# Side-chain substitutions in a nanobody against glutaredoxin 2

The target was bacterial glutaredoxin 2.

Target sequence: MKILYFKNDTCSVCKAIFPKIGNIAKQYDVNLEVIDVVKNPEVAGQKLIFTVPTIVFLEKGIELKRFSRNFSILEVQDFIERYNKIMSK

Starting nanobody, numbered sequentially along the chain: DVQLQESGGGLVQAGGSLRLSCAASGSISSFTVMGWWRQAPGKEREFVARIIGRRITDLADSVKGRFTISIDSAENTLALQMNRLKPEDTAVYYCFAFNSSDYWGQGTQVTVSS

A model of the two together, with the target as the first chain:
């Protein structure tokens, strides 16, 4: 499973969430890719990223889930834990 | 509130085939994972097959090459095609779905006689 984290440098919510998503990625051994939407407009366009922060989960290149607008880091962590439990064994 | 209902279980001789279906009350396109687990008498519930992101299939080693999992979006159902059935496949088969919550069906009995 891979996490794409879409942000920009002027987003205060993005700055607040970044260390938390970084800790979650380390805790669950999940690959984290950070994408600045201003510096990478083509990637943001291909993924239809309209707001930041946006978190996208991939499995083998297939989008499983995204979090944008009105989400908490606890919801993101809960999704990872439940997904990993389902995928165990 | 999603409800899952299995059908297609029954009694079959070894080497035979069955097709299980799972009907969902909500759209199956909303689930991150759908699948089948089974429980034999006196054993823990075990993984059989799943579809991840509606595209990635994963099967337990004991059923690879014999079972196929699929989604029918038009019928809003998850299916399990079970071929070359063995007595060891005898169990209650449960439909499972996941998004932000876990959903389980009531189960359908599959009995494979020798």
């Amino acid at each position: 499973m891979k996490i794409l984290y879409f942000k920009n440098d002027t987003c205060s919510v993005c700055k607040a969430i970044f260390p938390k998503i970084g800790n979650i990625a380390k805790q669950y051994d999940v690959n984290l890719e950070v994408i600045d939407v201003v510096k990478n407009p083509e990637v943001a366009g291909q993924k239809l990223i309209f707001t930041v922060p946006t978190i996208v989960f991939l499995e083998k290149g297939i989008e499983l889930k995204r979090f944008s607008r009105n989400f908490s880091i606890l919801e993101v962590q809960d999704f990872i834990e439940r997904y990993n439990k389902i995928m165990s064994k | 509130d999603v409800q899952l209902q299995e059908s297609g279980g029954g009694l079959v001789q070894a080497g035979g085939s069955l097709r299980l279906s799972c009907a969902a009350s909500g759209s199956i396109s909303s689930f991150t994972v759908m699948g089948w687990w089974r429980q034999a008498p006196g054993k823990e519930r075990e993984f059989v097959a799943r579809i991840i992101g509606r595209r990635i299939t994963d099967l337990a080693d004991s059923v690879k090459g014999r079972f196929t999992i699929s989604i029918d979006s038009a019928e809003n159902t998850l299916a399990l095609q079970m071929n070359r059935l063995k007595p060891e496949d005898t169990a209650v088969y449960y439909c499972f779905a996941f998004n932000s919550s876990d959903y389980w069906g009531q189960g359908t009995q599959v009995t494979v006689s020798s």

All structures and binding effects described here were computed, and however plausible, none was measured.

## Around the target's strand and helix

The R55W/S101E mutant was predicted to leave the interaction with the target essentially unchanged. In CDR2, tryptophan lay against target I62 as arginine had. In CDR3, E101 formed a salt bridge with target R82, which serine had only grazed. The new ion pair brought no evident net benefit, and the starting design remained the template, the sequence on which further substitutions were made.

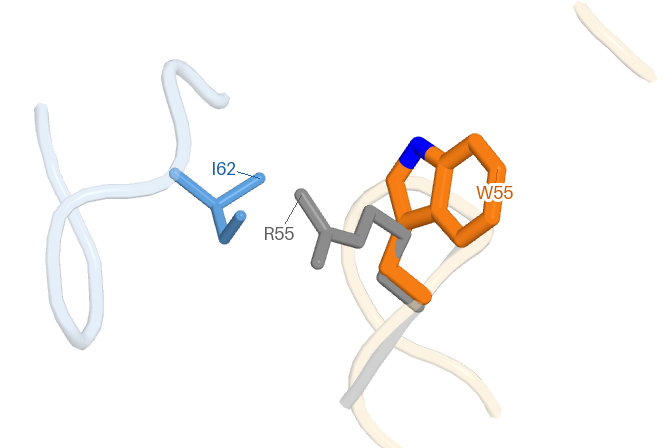
R55W beside target I62, with the old side chain gray, the new one orange and target residues blue. Dashes in these pictures mark polar contacts in a single prediction; some don't hold up in repeat predictions, and the text doesn't count them.

With I56V/F96L, the modelled grip was about as tight as the template's. The shorter V56 in CDR2 kept target I62 but lost E59 and K60, while L96 in CDR3 still met target I86. Gains elsewhere, including a salt bridge from binder D58 to target K89, may have offset lost CDR1 packing. Neither substitution was kept.

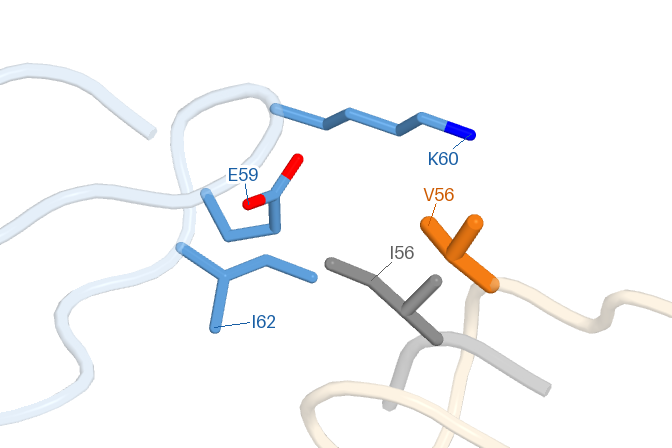
I56V with target E59, K60 and I62.

Carrying R50S/F98M, the complex appeared less stable in the model. R50 in CDR2 had hydrogen-bonded to the backbone of target I86 and M87, whereas serine scarcely reached M87. The F98 ring in CDR3 had rested on F79, R82, Y83 and I86 of the target helix, whereas methionine retained only Y83. Either loss could explain the result, and the template stood.

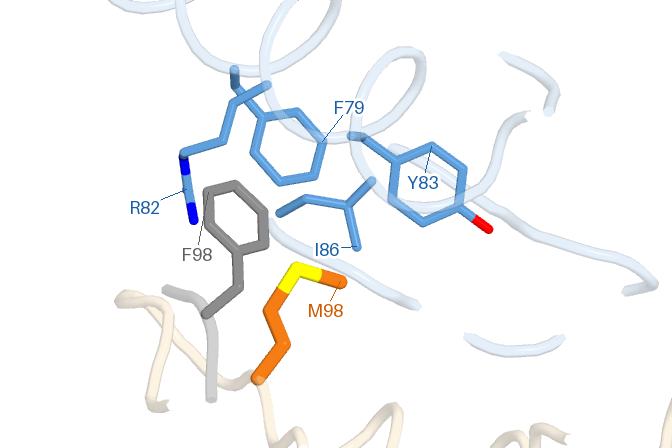
F98M with target F79, R82, Y83 and I86.

I56Q/F98L was predicted to weaken the interaction greatly and was discarded. No reliable binding arrangement emerged, so the new contacts were unknown. The pair put a polar amide where isoleucine had packed near target I62 and removed the aromatic ring from the helix.

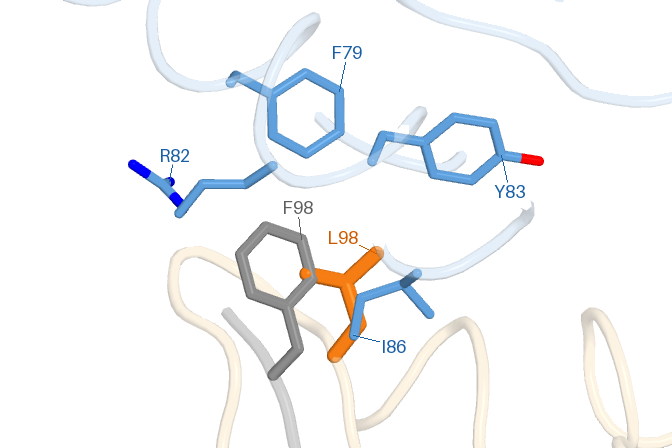
F98L with target F79, R82, Y83 and I86.

Once I52N/G53N was introduced into CDR2, the expected grip was far looser, again without a dependable structure. I52 had lain against target L64, Y83 and M87, a largely nonpolar patch that probably suited asparagine poorly. G53 had only brushed target I62 and L64. The template was retained.

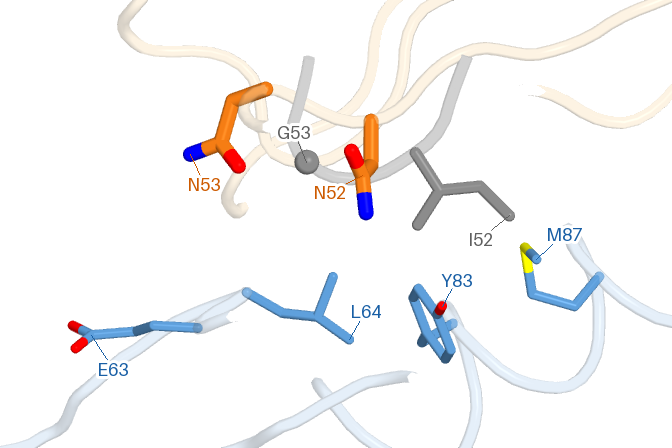
I52N/G53N with target E63, L64, Y83 and M87.

The F98L/D102Q complex appeared far less stable in the calculation and could not be placed with confidence. Besides removing the ring, this mutant neutralized the CDR3 aspartate that had formed a salt bridge with target R82. The two effects could not be separated, and both substitutions were dropped.

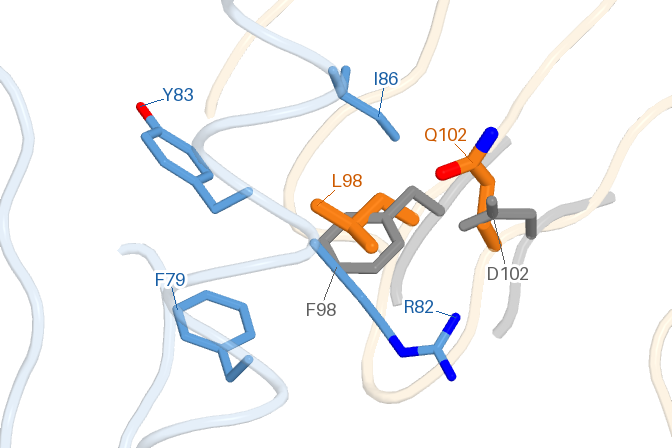
F98L/D102Q with target F79, R82, Y83 and I86.

## Target K89, K65 and the nearby loops

D58K/S101T strengthened the predicted interaction and became the template. D58 in CDR2 had made no steady contact, but lysine hydrogen-bonded to the backbone of target K89, showing that a long basic side chain could engage even a like-charged residue. T101 made no lasting contact where serine had grazed target R82.

Elsewhere, binder T32 gained a hydrogen bond to the target L64 backbone, and binder N99 and S100 gained bonds to target K65. Binder R50 lost its bond to target I86, and I52 left target Y83. The benefit may therefore have involved a shift across the interface.

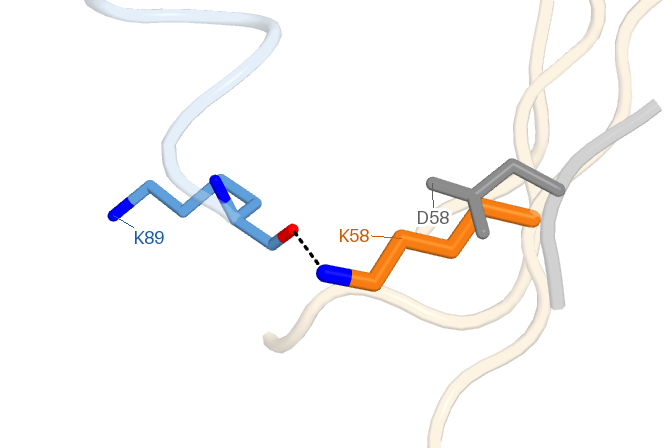
D58K with target K89.

With F98I/N99E, the nanobody was expected to hold far more loosely than this new template, and no trustworthy structure was obtained. Branched isoleucine probably could not cover the helix as the flat ring had. N99 had bonded to target K65 through its backbone, so an acidic side chain offered no assured gain. The mutant was set aside.

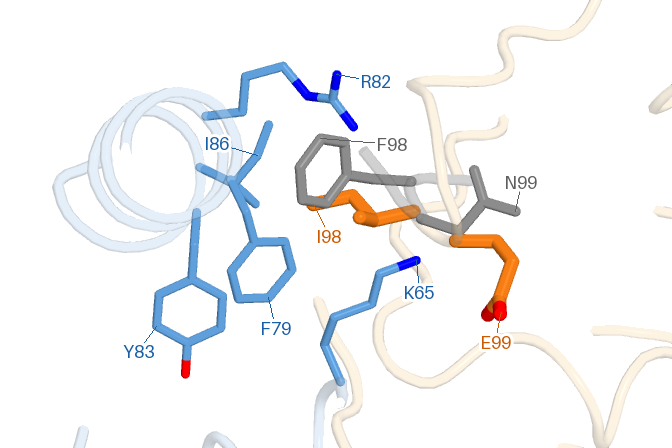
F98I/N99E with target K65, F79, R82, Y83 and I86.

Carrying G53F/D102I, the modelled complex was much less stable, with no well-defined arrangement, and was not pursued. A rigid ring may have crowded the target strand near I62 and L64, where glycine had barely made contact. Isoleucine, meanwhile, could not replace the salt bridge from D102 to target R82.

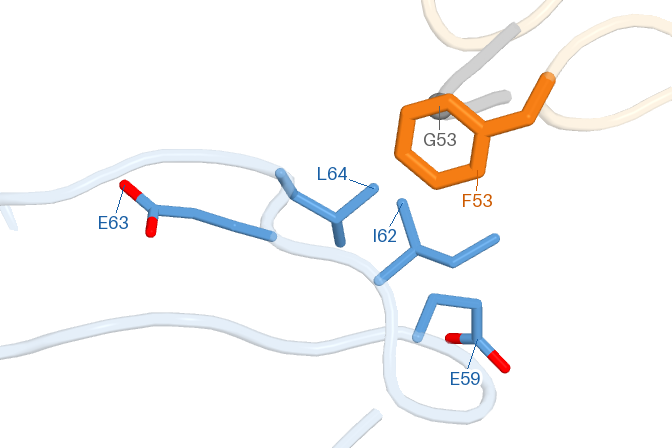
G53F with target E59, I62, E63 and L64.

S100D alone greatly weakened the predicted interaction and was rejected. Serine had hydrogen-bonded to target K65, but aspartate only skimmed target K65, D78 and R82, and the bond from binder N99 to K65 disappeared too. On this template, the carboxylate may have paid the cost of shedding water without finding a firm partner.

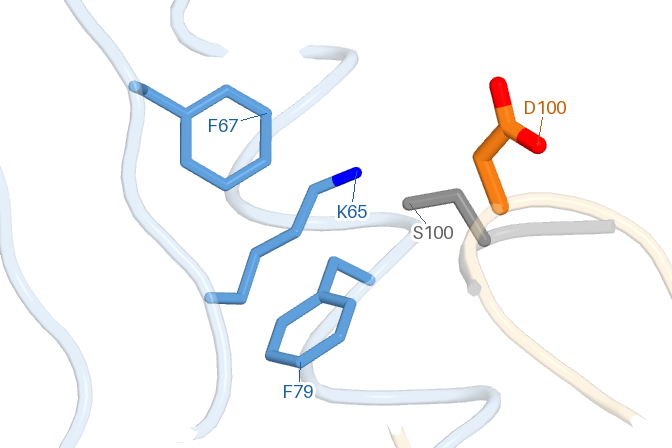
S100D with target K65, F67 and F79.

Once T32I was made in CDR1, the computed grip loosened, so threonine stayed. It had packed against target L64, F79 and Y83 while hydrogen-bonding to the L64 backbone. Isoleucine, lacking a hydroxyl, gave up that bond and left Y83, although it reached target K65. Binder N99 also lost its bond to K65. New packing, including binder W37 on target K89, apparently did not compensate.

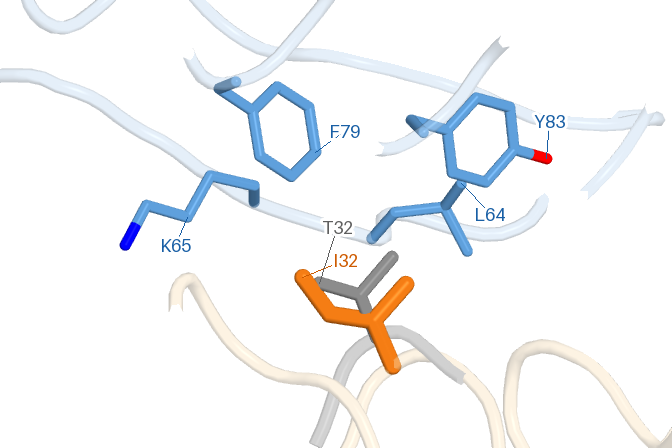
T32I with target L64, K65, F79 and Y83.

The T32S/F98A complex was predicted to be far less stable, gave no credible structure and was abandoned. Serine kept a hydroxyl but lacked threonine's methyl group, while alanine lacked the entire ring. Both substitutions thus stripped nonpolar surface from positions that had touched target F79 and Y83.

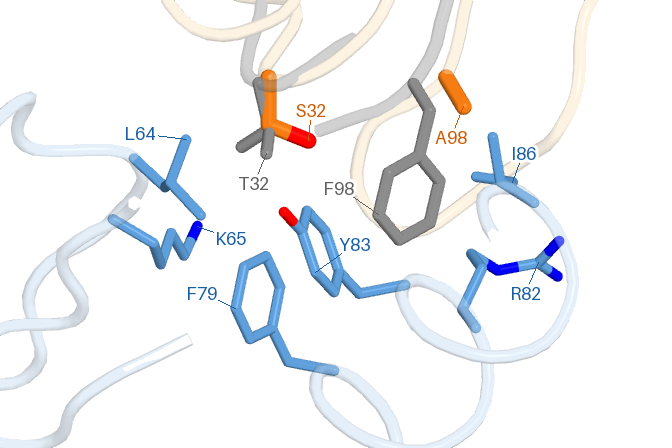
T32S/F98A with target L64, K65, F79, R82, Y83 and I86.

## Target L64 and its neighbors

I52V improved the predicted interaction and was carried into the template. Isoleucine had by then been lying against target E59 and M87, whereas valine met L64 and M87. The smaller side chain remained hydrophobic and exchanged a charged neighbor for a nonpolar one, which plausibly made a better fit.

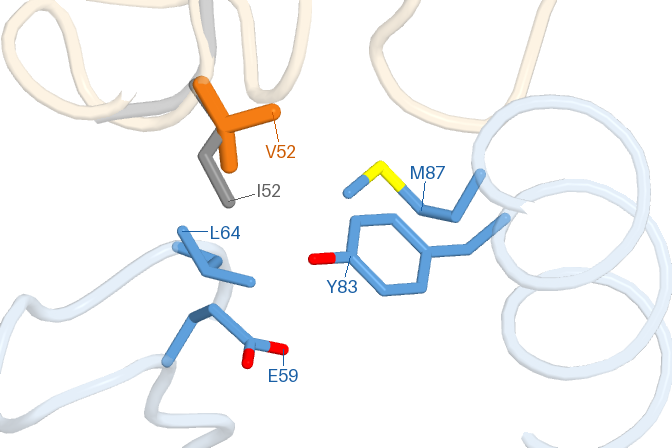
I52V with target E59, L64, Y83 and M87.

When S100D was made on the V52 template, the expected grip was looser, and serine was kept. Aspartate now replaced serine's hydrogen bond to target K65 with a salt bridge, and its backbone bonded to target R82. These favorable-looking contacts did not explain the decline.

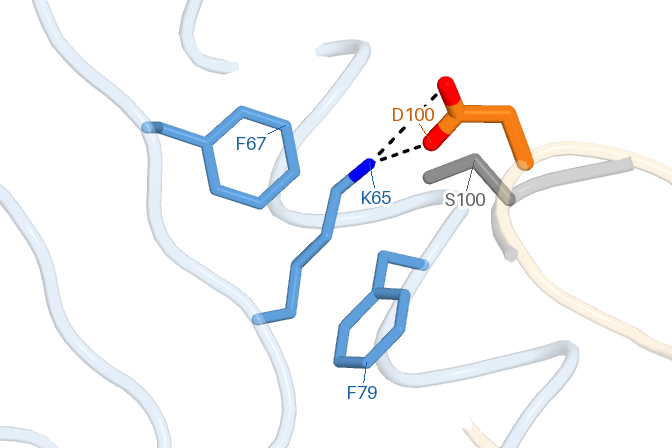
S100D with target K65, F67 and F79.

Carrying T32I/G53R, the modelled complex appeared more stable, and this mutant became the template. Where glycine had hardly touched, R53 lay along target I62 and L64 and hydrogen-bonded to the backbone of E63 and L64. I32 lost threonine's hydrogen bond but packed against target L64, K65, F79 and Y83, while binder V52 left L64.

Arginine may have taken over the task of bonding to the strand, freeing position 32 to be nonpolar. However, G53R was never tested alone, and the earlier T32I mutant lacked V52, so the credit could not be divided.

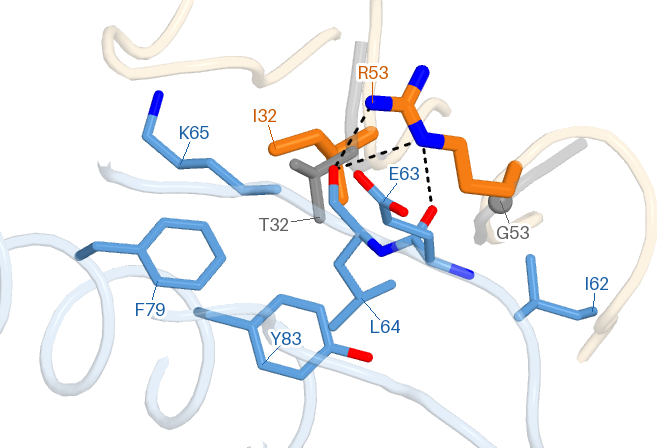
T32I/G53R with target I62, E63, L64, K65, F79 and Y83.

S100D/D102E left the predicted interaction about the same and was not adopted. In this template, S100 only grazed target R82, and D102 only grazed R82 and I86. D100 formed a salt bridge with target K65 and a backbone bond to R82, while E102 merely brushed I86. With serine no longer bonded to K65, there may have been less to lose by replacing it.

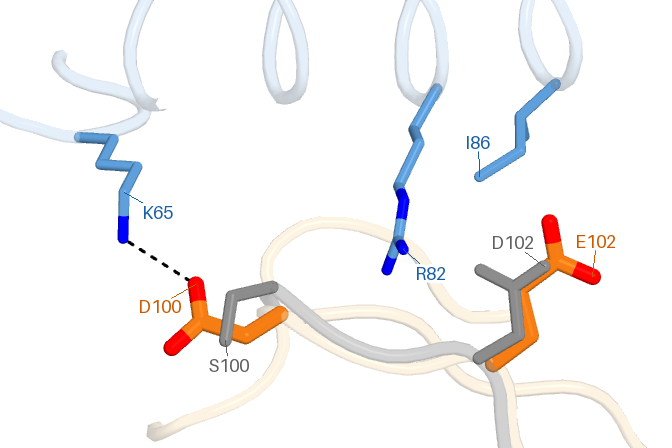
S100D/D102E with target K65, R82 and I86.

## The interface as a whole

The best design carried T32I/I52V/G53R/D58K/S101T. It was predicted to bind far better than the starting nanobody, and its interface was modelled with confidence.

Final sequence: DVQLQESGGGLVQAGGSLRLSCAASGSISSFIVMGWWRQAPGKEREFVARIVRRRITKLADSVKGRFTISIDSAENTLALQMNRLKPEDTAVYYCFAFNSTDYWGQGTQVTVSS

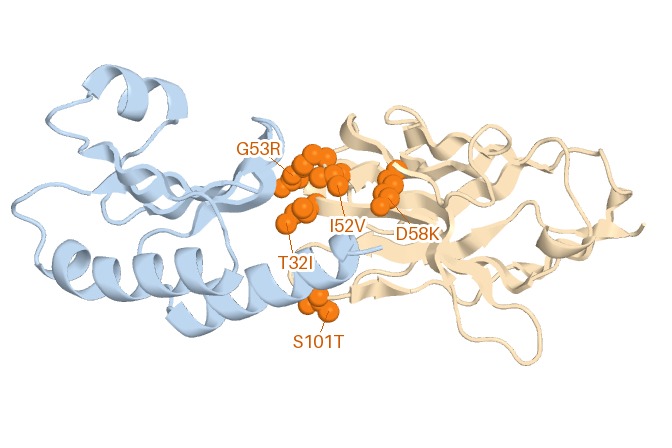
The final complex, with the target pale blue, the binder pale orange and side chains that differ from the start as orange spheres.

The predictions favored nonpolar coverage of the target helix. Binder F98 spanned target F79, R82, Y83 and I86, supported by binder I32, V33 and F96, while a small hydrophobic residue, valine, suited position 52 against target M87. Every mutant lacking F98 fared worse, although each also carried another substitution.

Around this core, the predictions favored long basic side chains that reached the target backbone: binder R53 at target E63 and L64, R50 at M87 and K89, and K58 at K89. Binder positions 55 and 56, beside target I62, tolerated the tryptophan and valine tried there.

The changes to avoid, on this computed evidence, were removing the ring at binder position 98, making I32 without the accompanying V52 and R53, and, less certainly, shortening R50 or placing asparagine at 52. Extra acidic residues in CDR3 never gave a predicted improvement, even when they formed salt bridges with target K65 or R82.